User: The target is a transcription elongation factor GreA/GreB C-terminal domain-containing protein, and the binder is a nanobody of 116 residues.
Target sequence: MSRAFTKERDDAPQPEPVLRKRVEELPARPDDLRVVGPGAHVVVEGVDAEPRTFTIAGYDETDLAAQRIGIDSPLAQALLGKRAGNRVVWHRPAGDRTLRIARVEYD
Starting nanobody sequence: EVKLVESGGGLVQPGGSLRLSCAASGSTFILNLMGWYRQTPGKQRDLVADIYGVSLIDYGDSVKGRFTISRDNTKNTVYLQMNSLKPEDTAVYYCYGQYNYGPDYWGQGTQVTVSS

Here is the predicted structure of the unmutated complex.
């Protein structure tokens, strides 16, 4: 609450701890390729926004120009483990934003 | 140390326009999320707009169609074009930024006053 300018009252899901990058290996690609995991191309939809595609990249590999988000980012963490049709909550300092996963694809 | 510096505020008549800018300095990385919030005396800060990367944008309901957020993803700079300004838009406008799970970064604010 003290740092957020929108009211955050209660039971917002807590973000996962920041993953350390030093000796970590990426989690394996999931067996079910409809589930978001490393390397996924995830199409998300928000209110009044056109669908956007993000690729789940490795630790500290965010590249905004290429629409890649590092697996350690808050947005990637909200998407991991979900599948098309799921709604996810992206925790932002401004408050939570609900997004919908429209598609999950792998190369 | 990352610092956000706003510019472009001021006094303008109703129906006028202003363009706010915010630049991050002291960073070796590009902030994932940047945006603008505003606050009037006695009220909580409200989302005006934010942008993730260059494409995932959100607007507060009261500014849709009048304000446009954009950013230069190579310079850690975010812009807010404010058109058709109304007295209700009078507020202190704060720049905001975040990188992954790092600390939140907030600017010191710039006053926008819309008055005859």
């Amino acid at each position: 609450m003290s740092r957020a300018f929108t009211k955050e009252r209660d039971d917002a899901p807590q973000p996962e701890p920041v993953l350390r990058k030093r000796v970590e290996e990426l989690p394996a690609r999931p067996d079910d390729l409809r589930v978001v995991g490393p390397g996924a191309h995830v199409v998300v939809e928000g209110v009044d926004a056109e669908p956007r595609t993000f690729t789940i990249a490795g630790y500290d590999e965010t590249d905004l120009a290429a629409q890649r988000i590092g697996i350690d980012s808050p947005l990637a963490q909200a998407l991991l483990g979900k599948r098309a049709g799921n709604r996810v909550v992206w925790h932002r300092p401004a408050g939570d934003r609900t997004l919908r996963i429209a598609r999950v694809e792998y190369d | 140390e990352v610092k956000l510096v706003e510019s472009g505020g001021g006094l303008v008549q109703p129906g006028g326009s202003l363009r706010l800018s915010c630049a991050a300095s002291g960073s070796t990385f590009i902030l994932n999320l940047m945006g603008w919030y505003r606050q009037t005396p006695g009220k909580q800060r409200d989302l005006v707009a934010d942008i993730y990367g260059v494409s995932l944008i959100d607007y507060g309901d009261s500014v849709k169609g009048r304000f446009t957020i954009s950013r230069d993803n190579t310079k850690n700079t975010v812009y807010l074009q404010m058109n058709s300004l109304k007295p209700e838009d009078t507020a202190v406008y704060y720049c905001y930024g975040q990188y992954n799970y790092g600390p939140d970064y907030w600017g010191q604010g710039t006053q926008v006053t819309v008055s005859s």
What is this target, and where does the nanobody sit on it?

Model: Gre factors help stalled bacterial RNA polymerase resume transcription; this sequence may be one domain of such a protein. The modelled site mixes greasy and charged surface. In the starting design, binder Y52 lies against target F54, I69, L75 and W90, while binder D50 and D58 form salt bridges with target R92. Binder I30 rests on target L64, and binder Y96 on target P93. Numbering simply runs along each chain. All structures and binding outcomes discussed here are computed, not measured.

User: Start with I to W at position 30 plus L to M at position 56. Is that variant worse at binding than the incumbent?

Model: Yes, worse, according to the prediction, so the starting design stays. Binder I30 sits on target L64, and binder L56 on target F54, W90 and L99. The variant has no trustworthy modelled placement, so its new contacts can't be read. Tryptophan's extra bulk may be hard to fit beside L64, but the pair doesn't show which change matters.

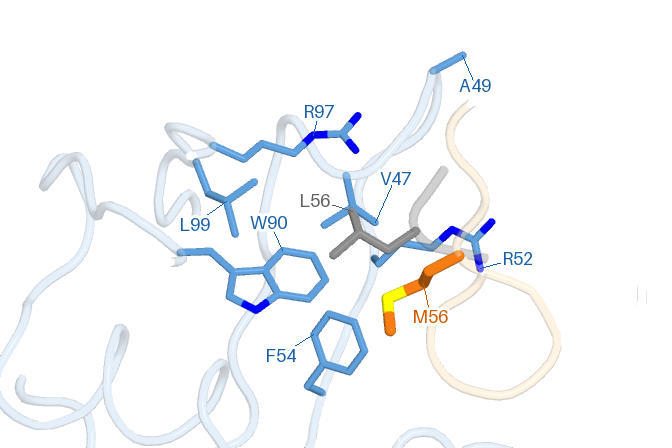
Close-up of L to M at position 56, with the old side chain gray, the new one orange and target residues blue, including F54, W90 and L99. Throughout, dashed lines are the polar contacts of just the one model drawn; the text follows the consensus of the predictions, so the two can differ.

User: Next, Y to N at position 101 with D to P at position 104. Is this variant a weaker or stronger partner for the target?

Model: Stronger, the model predicts, and both changes are carried forward. Binder Y101 covers target P15, D72, P74 and Q77; N101 only grazes D72, S73 and P74. Position 104 goes from grazing target P93 to resting firmly on it, and binder L33 and W106 also reach P93. Binder Y96 gains target A94 as Y37 leaves it. A nonpolar proline probably suits P93 better than a charged aspartate, though the two changes aren't separated.

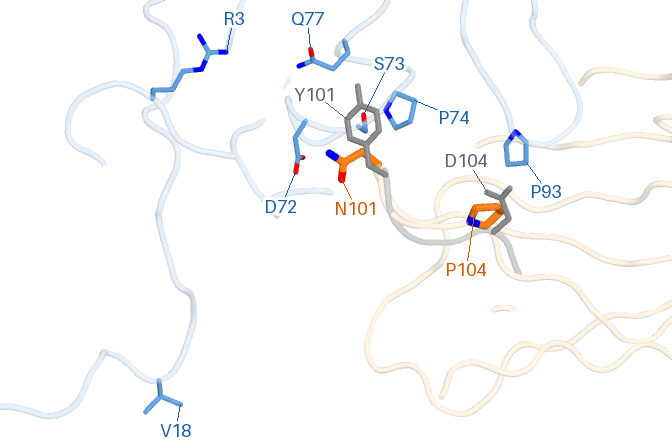
Close-up of Y to N at position 101 and D to P at position 104, with target D72, S73, P74 and P93 among the residues drawn.

User: Now V to A at position 54 and I to R at position 57. Does this variant enhance binding?

Model: Yes, it is predicted to enhance binding, and it becomes the incumbent. Position 54 has no steady target contact before or after. I57 has a backbone hydrogen bond to target R97, whereas R57 only grazes target A49. The visible gains are at neighbors: binder R45's side chain bonds to the backbone of P93, and binder D58 adds a salt bridge with R97. The contacts don't show how the new side chains bring this about.

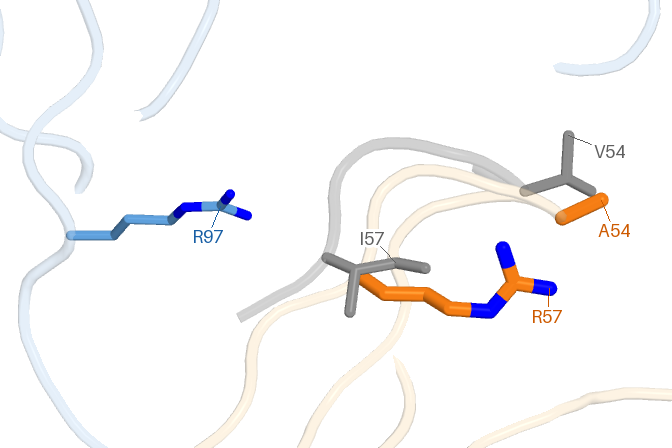
Close-up of I to R at position 57 and V to A at position 54, with target R97.

User: Take G to A at position 53 with R to K at position 57. Is complex formation favoured or disfavoured?

Model: Strongly disfavoured, by the prediction; both changes are dropped. G53 lightly touches target L64, while A53 rests on target F54. K57 regains a backbone hydrogen bond to R97. Yet the D58 salt bridge with R97 disappears, as do R45's bond to the P93 backbone and Y96's contact with A94; Y37 returns to A94. Losing that charge pairing may contribute, but lysine keeps arginine's positive charge, so charge at position 57 alone is no explanation.

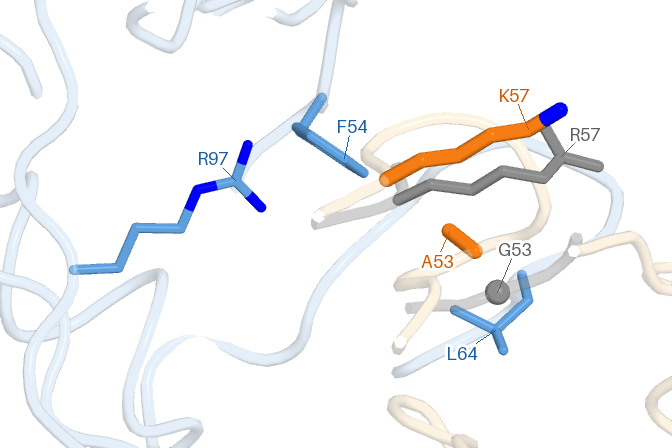
Close-up of R to K at position 57 and G to A at position 53, with target F54, L64 and R97.

User: Imagine a version that differs from the incumbent only by Y to V at position 52 and S to D at position 55. How would its affinity compare?

Model: Much lower, as predicted, so the incumbent stands. Binder Y52 is surrounded by target F54, L64, I69, L75 and W90, and binder S55's side chain hydrogen-bonds to target R52. No reliable pose emerges for the variant. Valine is smaller and lacks the aromatic ring, which may leave this greasy patch poorly covered. The contribution of D55 remains unresolved.

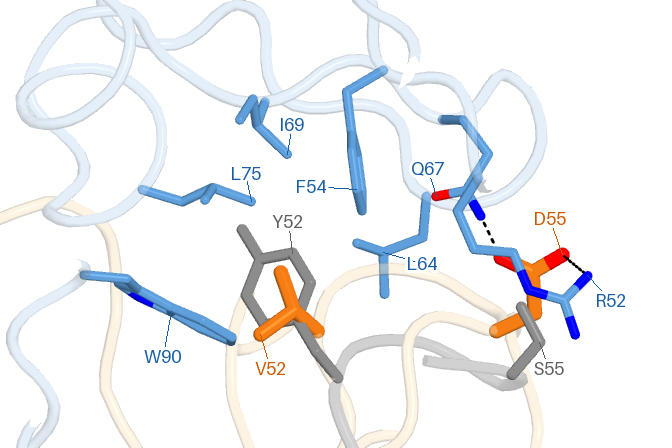
Close-up of Y to V at position 52 and S to D at position 55, with target R52, F54, I69, L75 and W90 among the residues drawn.

User: What about N to R at position 32 and S to N at position 55? In the model, do they tighten or loosen the complex?

Model: Neither; the predicted strength is about the same, and the changes aren't kept. N32 brushes target T62 and L64, while R32 rests on both. The bond from position 55 to target R52 now comes from the binder's backbone instead of its side chain. Binder N100 gives up hydrogen bonds to target D60 and T62 but gains a backbone one to D11, where Y99 also settles. These gains and losses may roughly cancel.

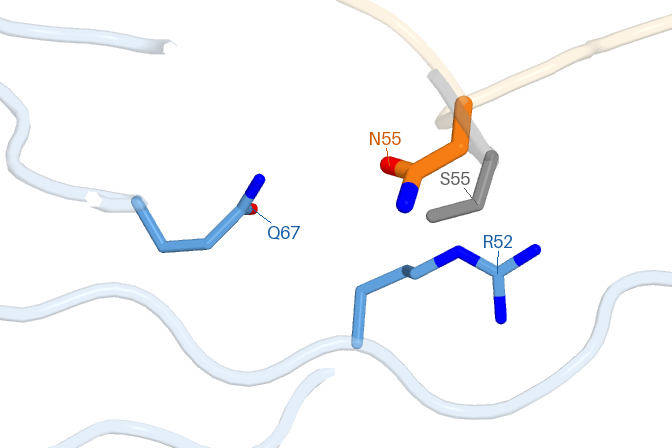
Close-up of S to N at position 55, with target R52 and Q67.

User: Try L to T at position 56 and P to V at position 104. Is this variant worse than the incumbent?

Model: Yes, far worse in the prediction, and neither change survives. L56 lies on target F54 and W90, and P104 on P93. The variant's pose can't be trusted, so what replaces those contacts is unknown. Threonine is smaller and more polar than leucine, a plausible handicap beside F54 and W90, but valine's share can't be separated.

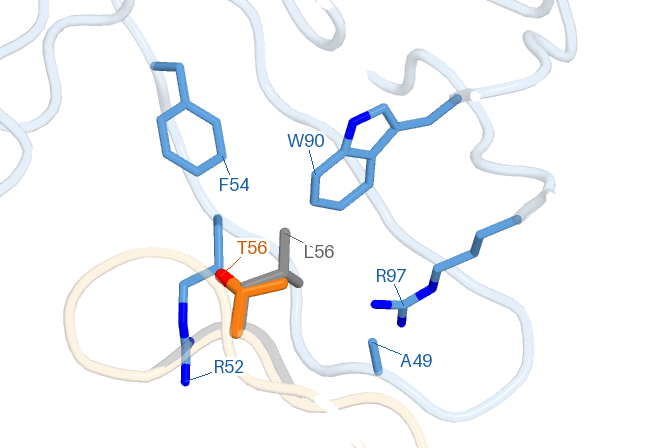
Close-up of L to T at position 56, the variant laid onto the earlier design's pose, with target F54 and W90 among the residues drawn.

User: Consider Y to E at position 52 and Y to F at position 96. Weaker or stronger partner?

Model: Much weaker, it is predicted; the incumbent remains. Y52 sits among target F54, L64, I69, L75 and W90, while Y96 touches P93 and A94. Again the variant lacks a dependable pose. A negative charge probably fits the greasy patch around Y52 badly. Phenylalanine keeps the aromatic ring at position 96, which makes E52 the likelier problem, though not a proven one.

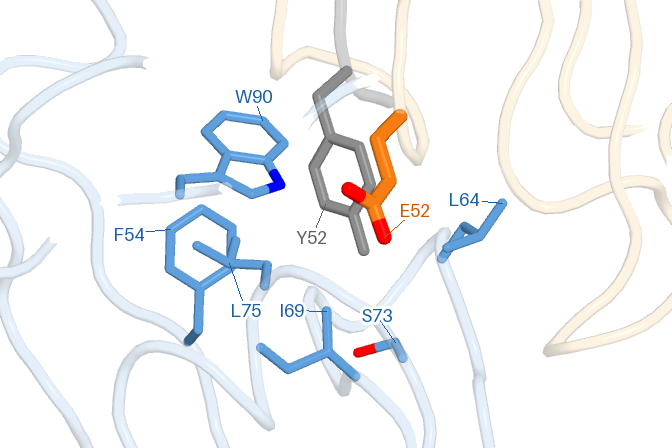
Close-up of Y to E at position 52, with target F54, L64, I69, L75 and W90 among the residues drawn.

User: Now G to L at position 53 and P to A at position 103. Does the variant enhance binding?

Model: Yes, it enhances binding in the prediction, and both changes join the incumbent. G53 barely meets target L64; L53 lies across F54, L64, Q67 and I69. Position 103 has no steady contact either way. The pose shifts: F29 reaches target P17, N32 bonds to T62, and Y37 bonds to the A94 backbone. In exchange, L33 leaves R92, R45 loses the P93 backbone and L56 leaves F54. Leucine's larger nonpolar surface is a likely benefit.

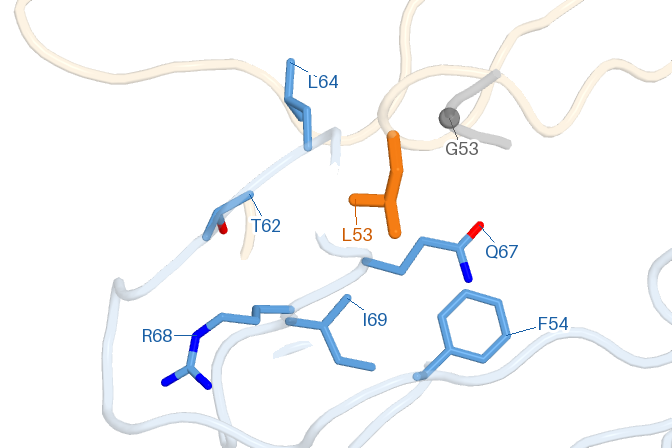
Close-up of G to L at position 53, with target F54, L64, Q67 and I69 among the residues drawn.

User: Next, L to Y at position 53 and Y to W at position 99. Is complex formation favoured or disfavoured?

Model: Strongly disfavoured, the model predicts, so L53 and Y99 stay. L53 has its contacts with target F54, L64, Q67 and I69; Y99 rests on P17 and D60 and hydrogen-bonds to D60. No convincing pose is available afterwards. Tyrosine is bulkier and more polar than leucine, which may spoil the fit at position 53, but the tryptophan could equally be responsible.

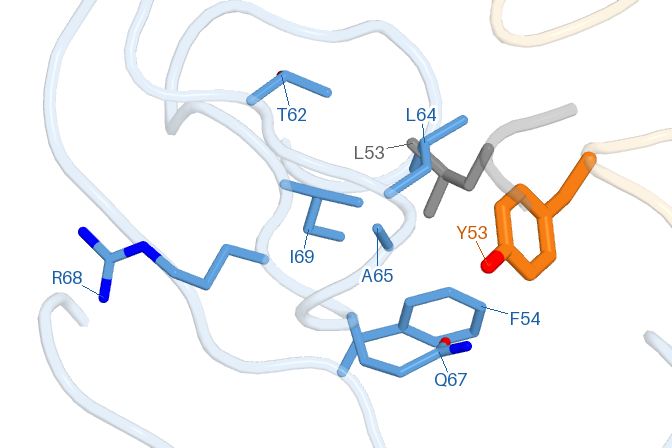
Close-up of L to Y at position 53, with target F54, L64, Q67 and I69 among the residues drawn.

User: Suppose the only differences are Y to R at position 52 and N to K at position 100. How would the affinity compare?

Model: Far lower, by prediction, and the incumbent is unchanged. Y52 touches target F54, I69, L75 and W90. N100's side chain bonds to T62, D72 and the G70 backbone, and also rests on S73. The variant's placement is too uncertain to interpret. Arginine's charge is probably a poor match for the greasy surface at Y52; the effect of K100 isn't isolated.

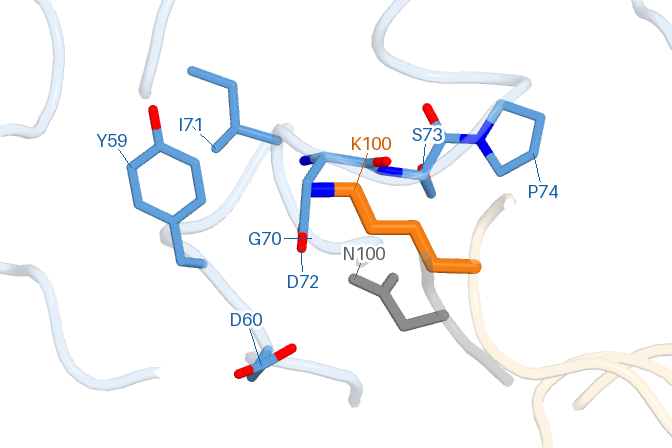
Close-up of N to K at position 100, the variant laid onto the earlier design's pose, with target G70, D72 and S73 among the residues drawn.

User: And L to H at position 56 with N to Y at position 100: tighter or looser?

Model: Looser, in the computed comparison, so both are set aside. L56 touches target V47, D48, R52 and W90. H56 gains hydrogen bonds to D48, R52 and Q67 and touches V47, R52, F54 and Q67. Y100, however, gives up N100's bonds to T62, D72 and the G70 backbone, resting on Y59 and D60 instead. The pose shifts, costing F29's contact with P17 and N32's bond to T62, while Y96 and P104 regain A94 and P93. L33 trades P93 for R92. The lost polar bonds at position 100 may outweigh the new ones.

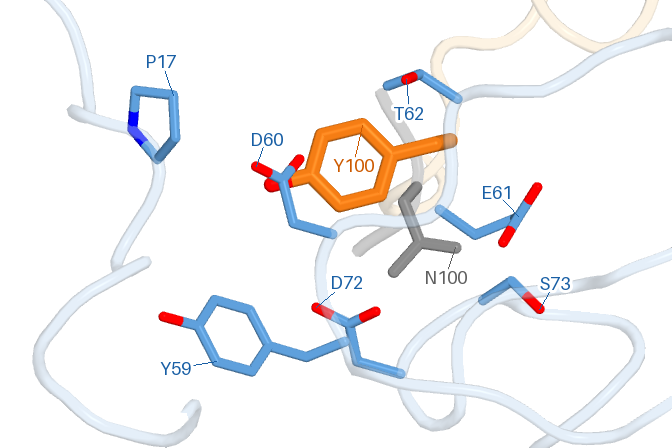
Close-up of N to Y at position 100, with target Y59, D60, T62 and D72 among the residues drawn.

User: Try A to Y at position 54, again with N to Y at position 100. Is it worse than the incumbent?

Model: Yes, worse, as predicted, and it is not adopted. A54 shares a backbone-to-backbone hydrogen bond with target L64 and rests on it; Y54 touches L64 and A65 without that bond. Y100 sits on D60 and D72, again without N100's hydrogen bonds. After a pose shift, L33 trades P93 for W90 and R92, S55 bonds to Q67, and Y37 and L47 lose A94. Fewer polar bonds may explain the drop, but neither tyrosine is tested alone.

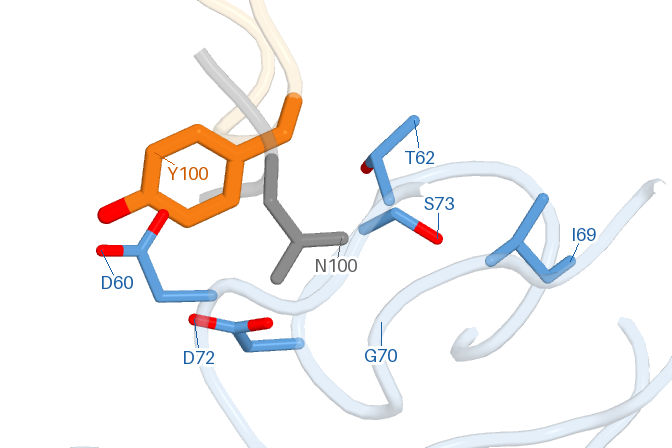
Close-up of N to Y at position 100, with target D60, T62, G70 and D72 among the residues drawn.

User: What of L to E at position 56 and D to E at position 58? Weaker or stronger?

Model: Weaker, according to the prediction; the incumbent holds. E56 forms a salt bridge with target R52 and touches V47, but lies near the like-charged D48. E58 preserves D58's salt bridges with R92 and R97. Elsewhere, S55 loses its bond to R52 and R71 reaches L64. Repulsion from D48 may offset the attraction to R52.

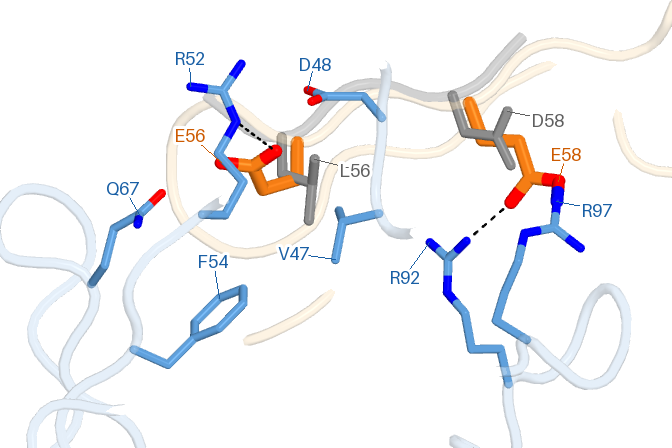
Close-up of L to E at position 56 and D to E at position 58, with target D48, R52, R92 and R97 among the residues drawn.

User: Now D to E at position 50 and L to N at position 56. Does this enhance binding?

Model: Yes, enhanced binding is predicted, and both changes are carried forward. E50 keeps the salt bridge with target R92. N56 leaves V47, D48, R52 and W90 to rest on F54 and hydrogen-bond to Q67. With a shifted pose, L33 reaches W90, R57's backbone bonds to D48 and Y96 touches A94. N32 loses T62, while Y37 and L47 lose A94. Asparagine's polar, uncharged side chain plausibly suits Q67, but E50 may share the credit.

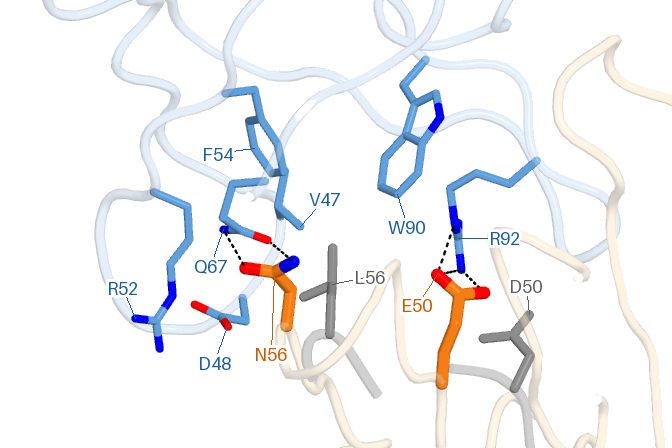
Close-up of L to N at position 56 and D to E at position 50, with target F54, Q67 and R92 among the residues drawn.

User: Take A to V at position 54 and P to L at position 104. Favoured or disfavoured?

Model: Disfavoured, the model predicts; A54 and P104 remain. V54 still rests on target L64 but loses the backbone-to-backbone bond. L104 stays on P93 and adds a backbone hydrogen bond to Q14. The pose shifts, bringing V2 to E16 and both Y37 and L47 to F5. L33 leaves W90, and N56 loses F54 and Q67. Those lost contacts may outweigh the gains, with no way to assign blame between the changes.

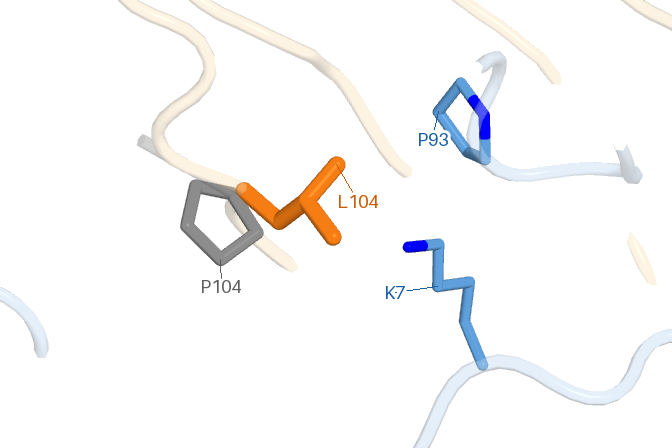
Close-up of P to L at position 104, the old binder laid onto the new pose, with target K7 and P93.

User: Imagine only D to T at position 58 and N to D at position 100. How does that affinity compare?

Model: Comparable, by prediction, so the incumbent is retained. D58 touches target D48 and forms a salt bridge with R97. T58 instead hydrogen-bonds to R97 and the V47 backbone, and touches R97. D100 keeps N100's bond to T62 but loses D72 and S73, while Y105 reaches P17. New hydrogen bonds may compensate for the lost charge pairing.

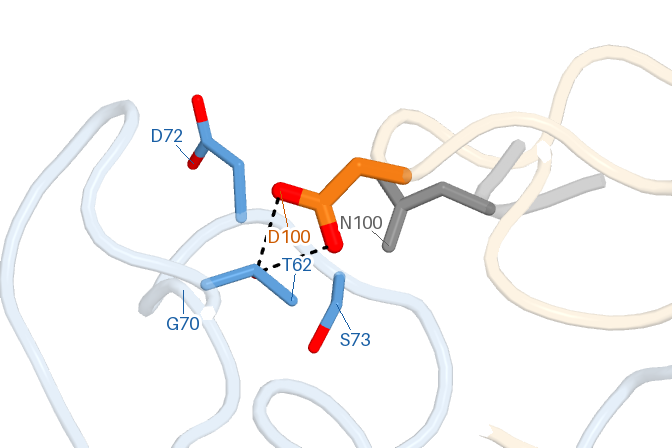
Close-up of N to D at position 100, with target T62, G70, D72 and S73.

User: Finally, E to D at position 50 and Y to D at position 52. Tighter or looser?

Model: Much looser, in the prediction, and neither change is kept. E50 pairs with target R92, and Y52 covers F54, I69, L75 and W90. The variant yields no dependable pose. D50 makes the same salt bridge in earlier designs, so suspicion falls on placing a charged aspartate in Y52's greasy surroundings.

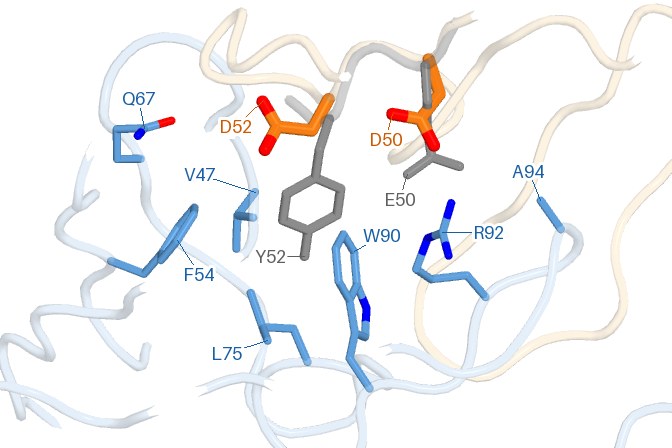
Close-up of Y to D at position 52 and E to D at position 50, the variant laid onto the earlier design's pose, with target F54, L75, W90 and R92 among the residues drawn.

User: Which design is best overall, and what does this target want from a binder?

Model: The best is the incumbent carrying E50, L53, A54, N56, R57, N101, A103 and P104, predicted to bind far better than the start.
Final nanobody sequence: EVKLVESGGGLVQPGGSLRLSCAASGSTFILNLMGWYRQTPGKQRDLVAEIYLASNRDYGDSVKGRFTISRDNTKNTVYLQMNSLKPEDTAVYYCYGQYNNGAPYWGQGTQVTVSS

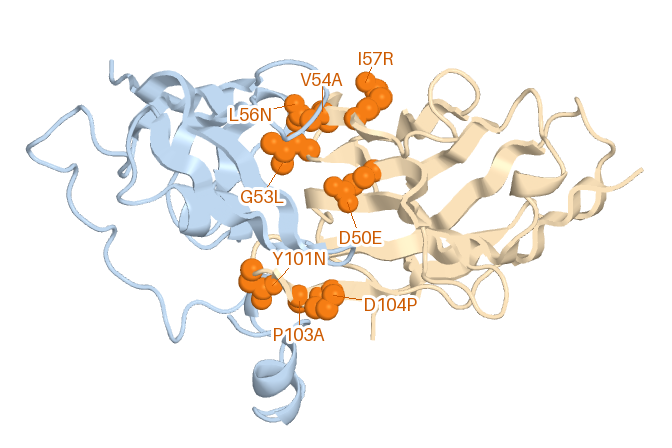
The whole final complex, target pale blue and binder pale orange, with side chains that differ from the start as orange spheres.

The predictions favor an aromatic tyrosine at position 52, against target F54, I69, L75 and W90. Valine, glutamate, arginine and aspartate there all accompany large losses, though always beside another change. Next to it, leucine at position 53 appears to suit the greasy surface better than glycine; alanine and tyrosine occur only in failing pairs.

Acids at positions 50 and 58 suit target R92 and R97, although T58 appears in a pair that breaks even. At position 56, asparagine looks best, while methionine, threonine, histidine and glutamate all sit in weaker variants. Small A54 keeps its backbone bond to L64; valine and tyrosine lose it. Asparagine at position 100 bonds to T62 and D72. Tyrosine or lysine there accompanies losses, but aspartate seems tolerable.

Proline at position 104 suits P93, with L33, Y96 and W106 nearby. Arginine at position 57 is favored over isoleucine or lysine, for reasons the contacts leave unclear. The main things to avoid are charge at position 52, bulk at position 54 and trading away N100's polar bonds for size. Because every variant pairs two changes, these remain predicted preferences, not isolated effects.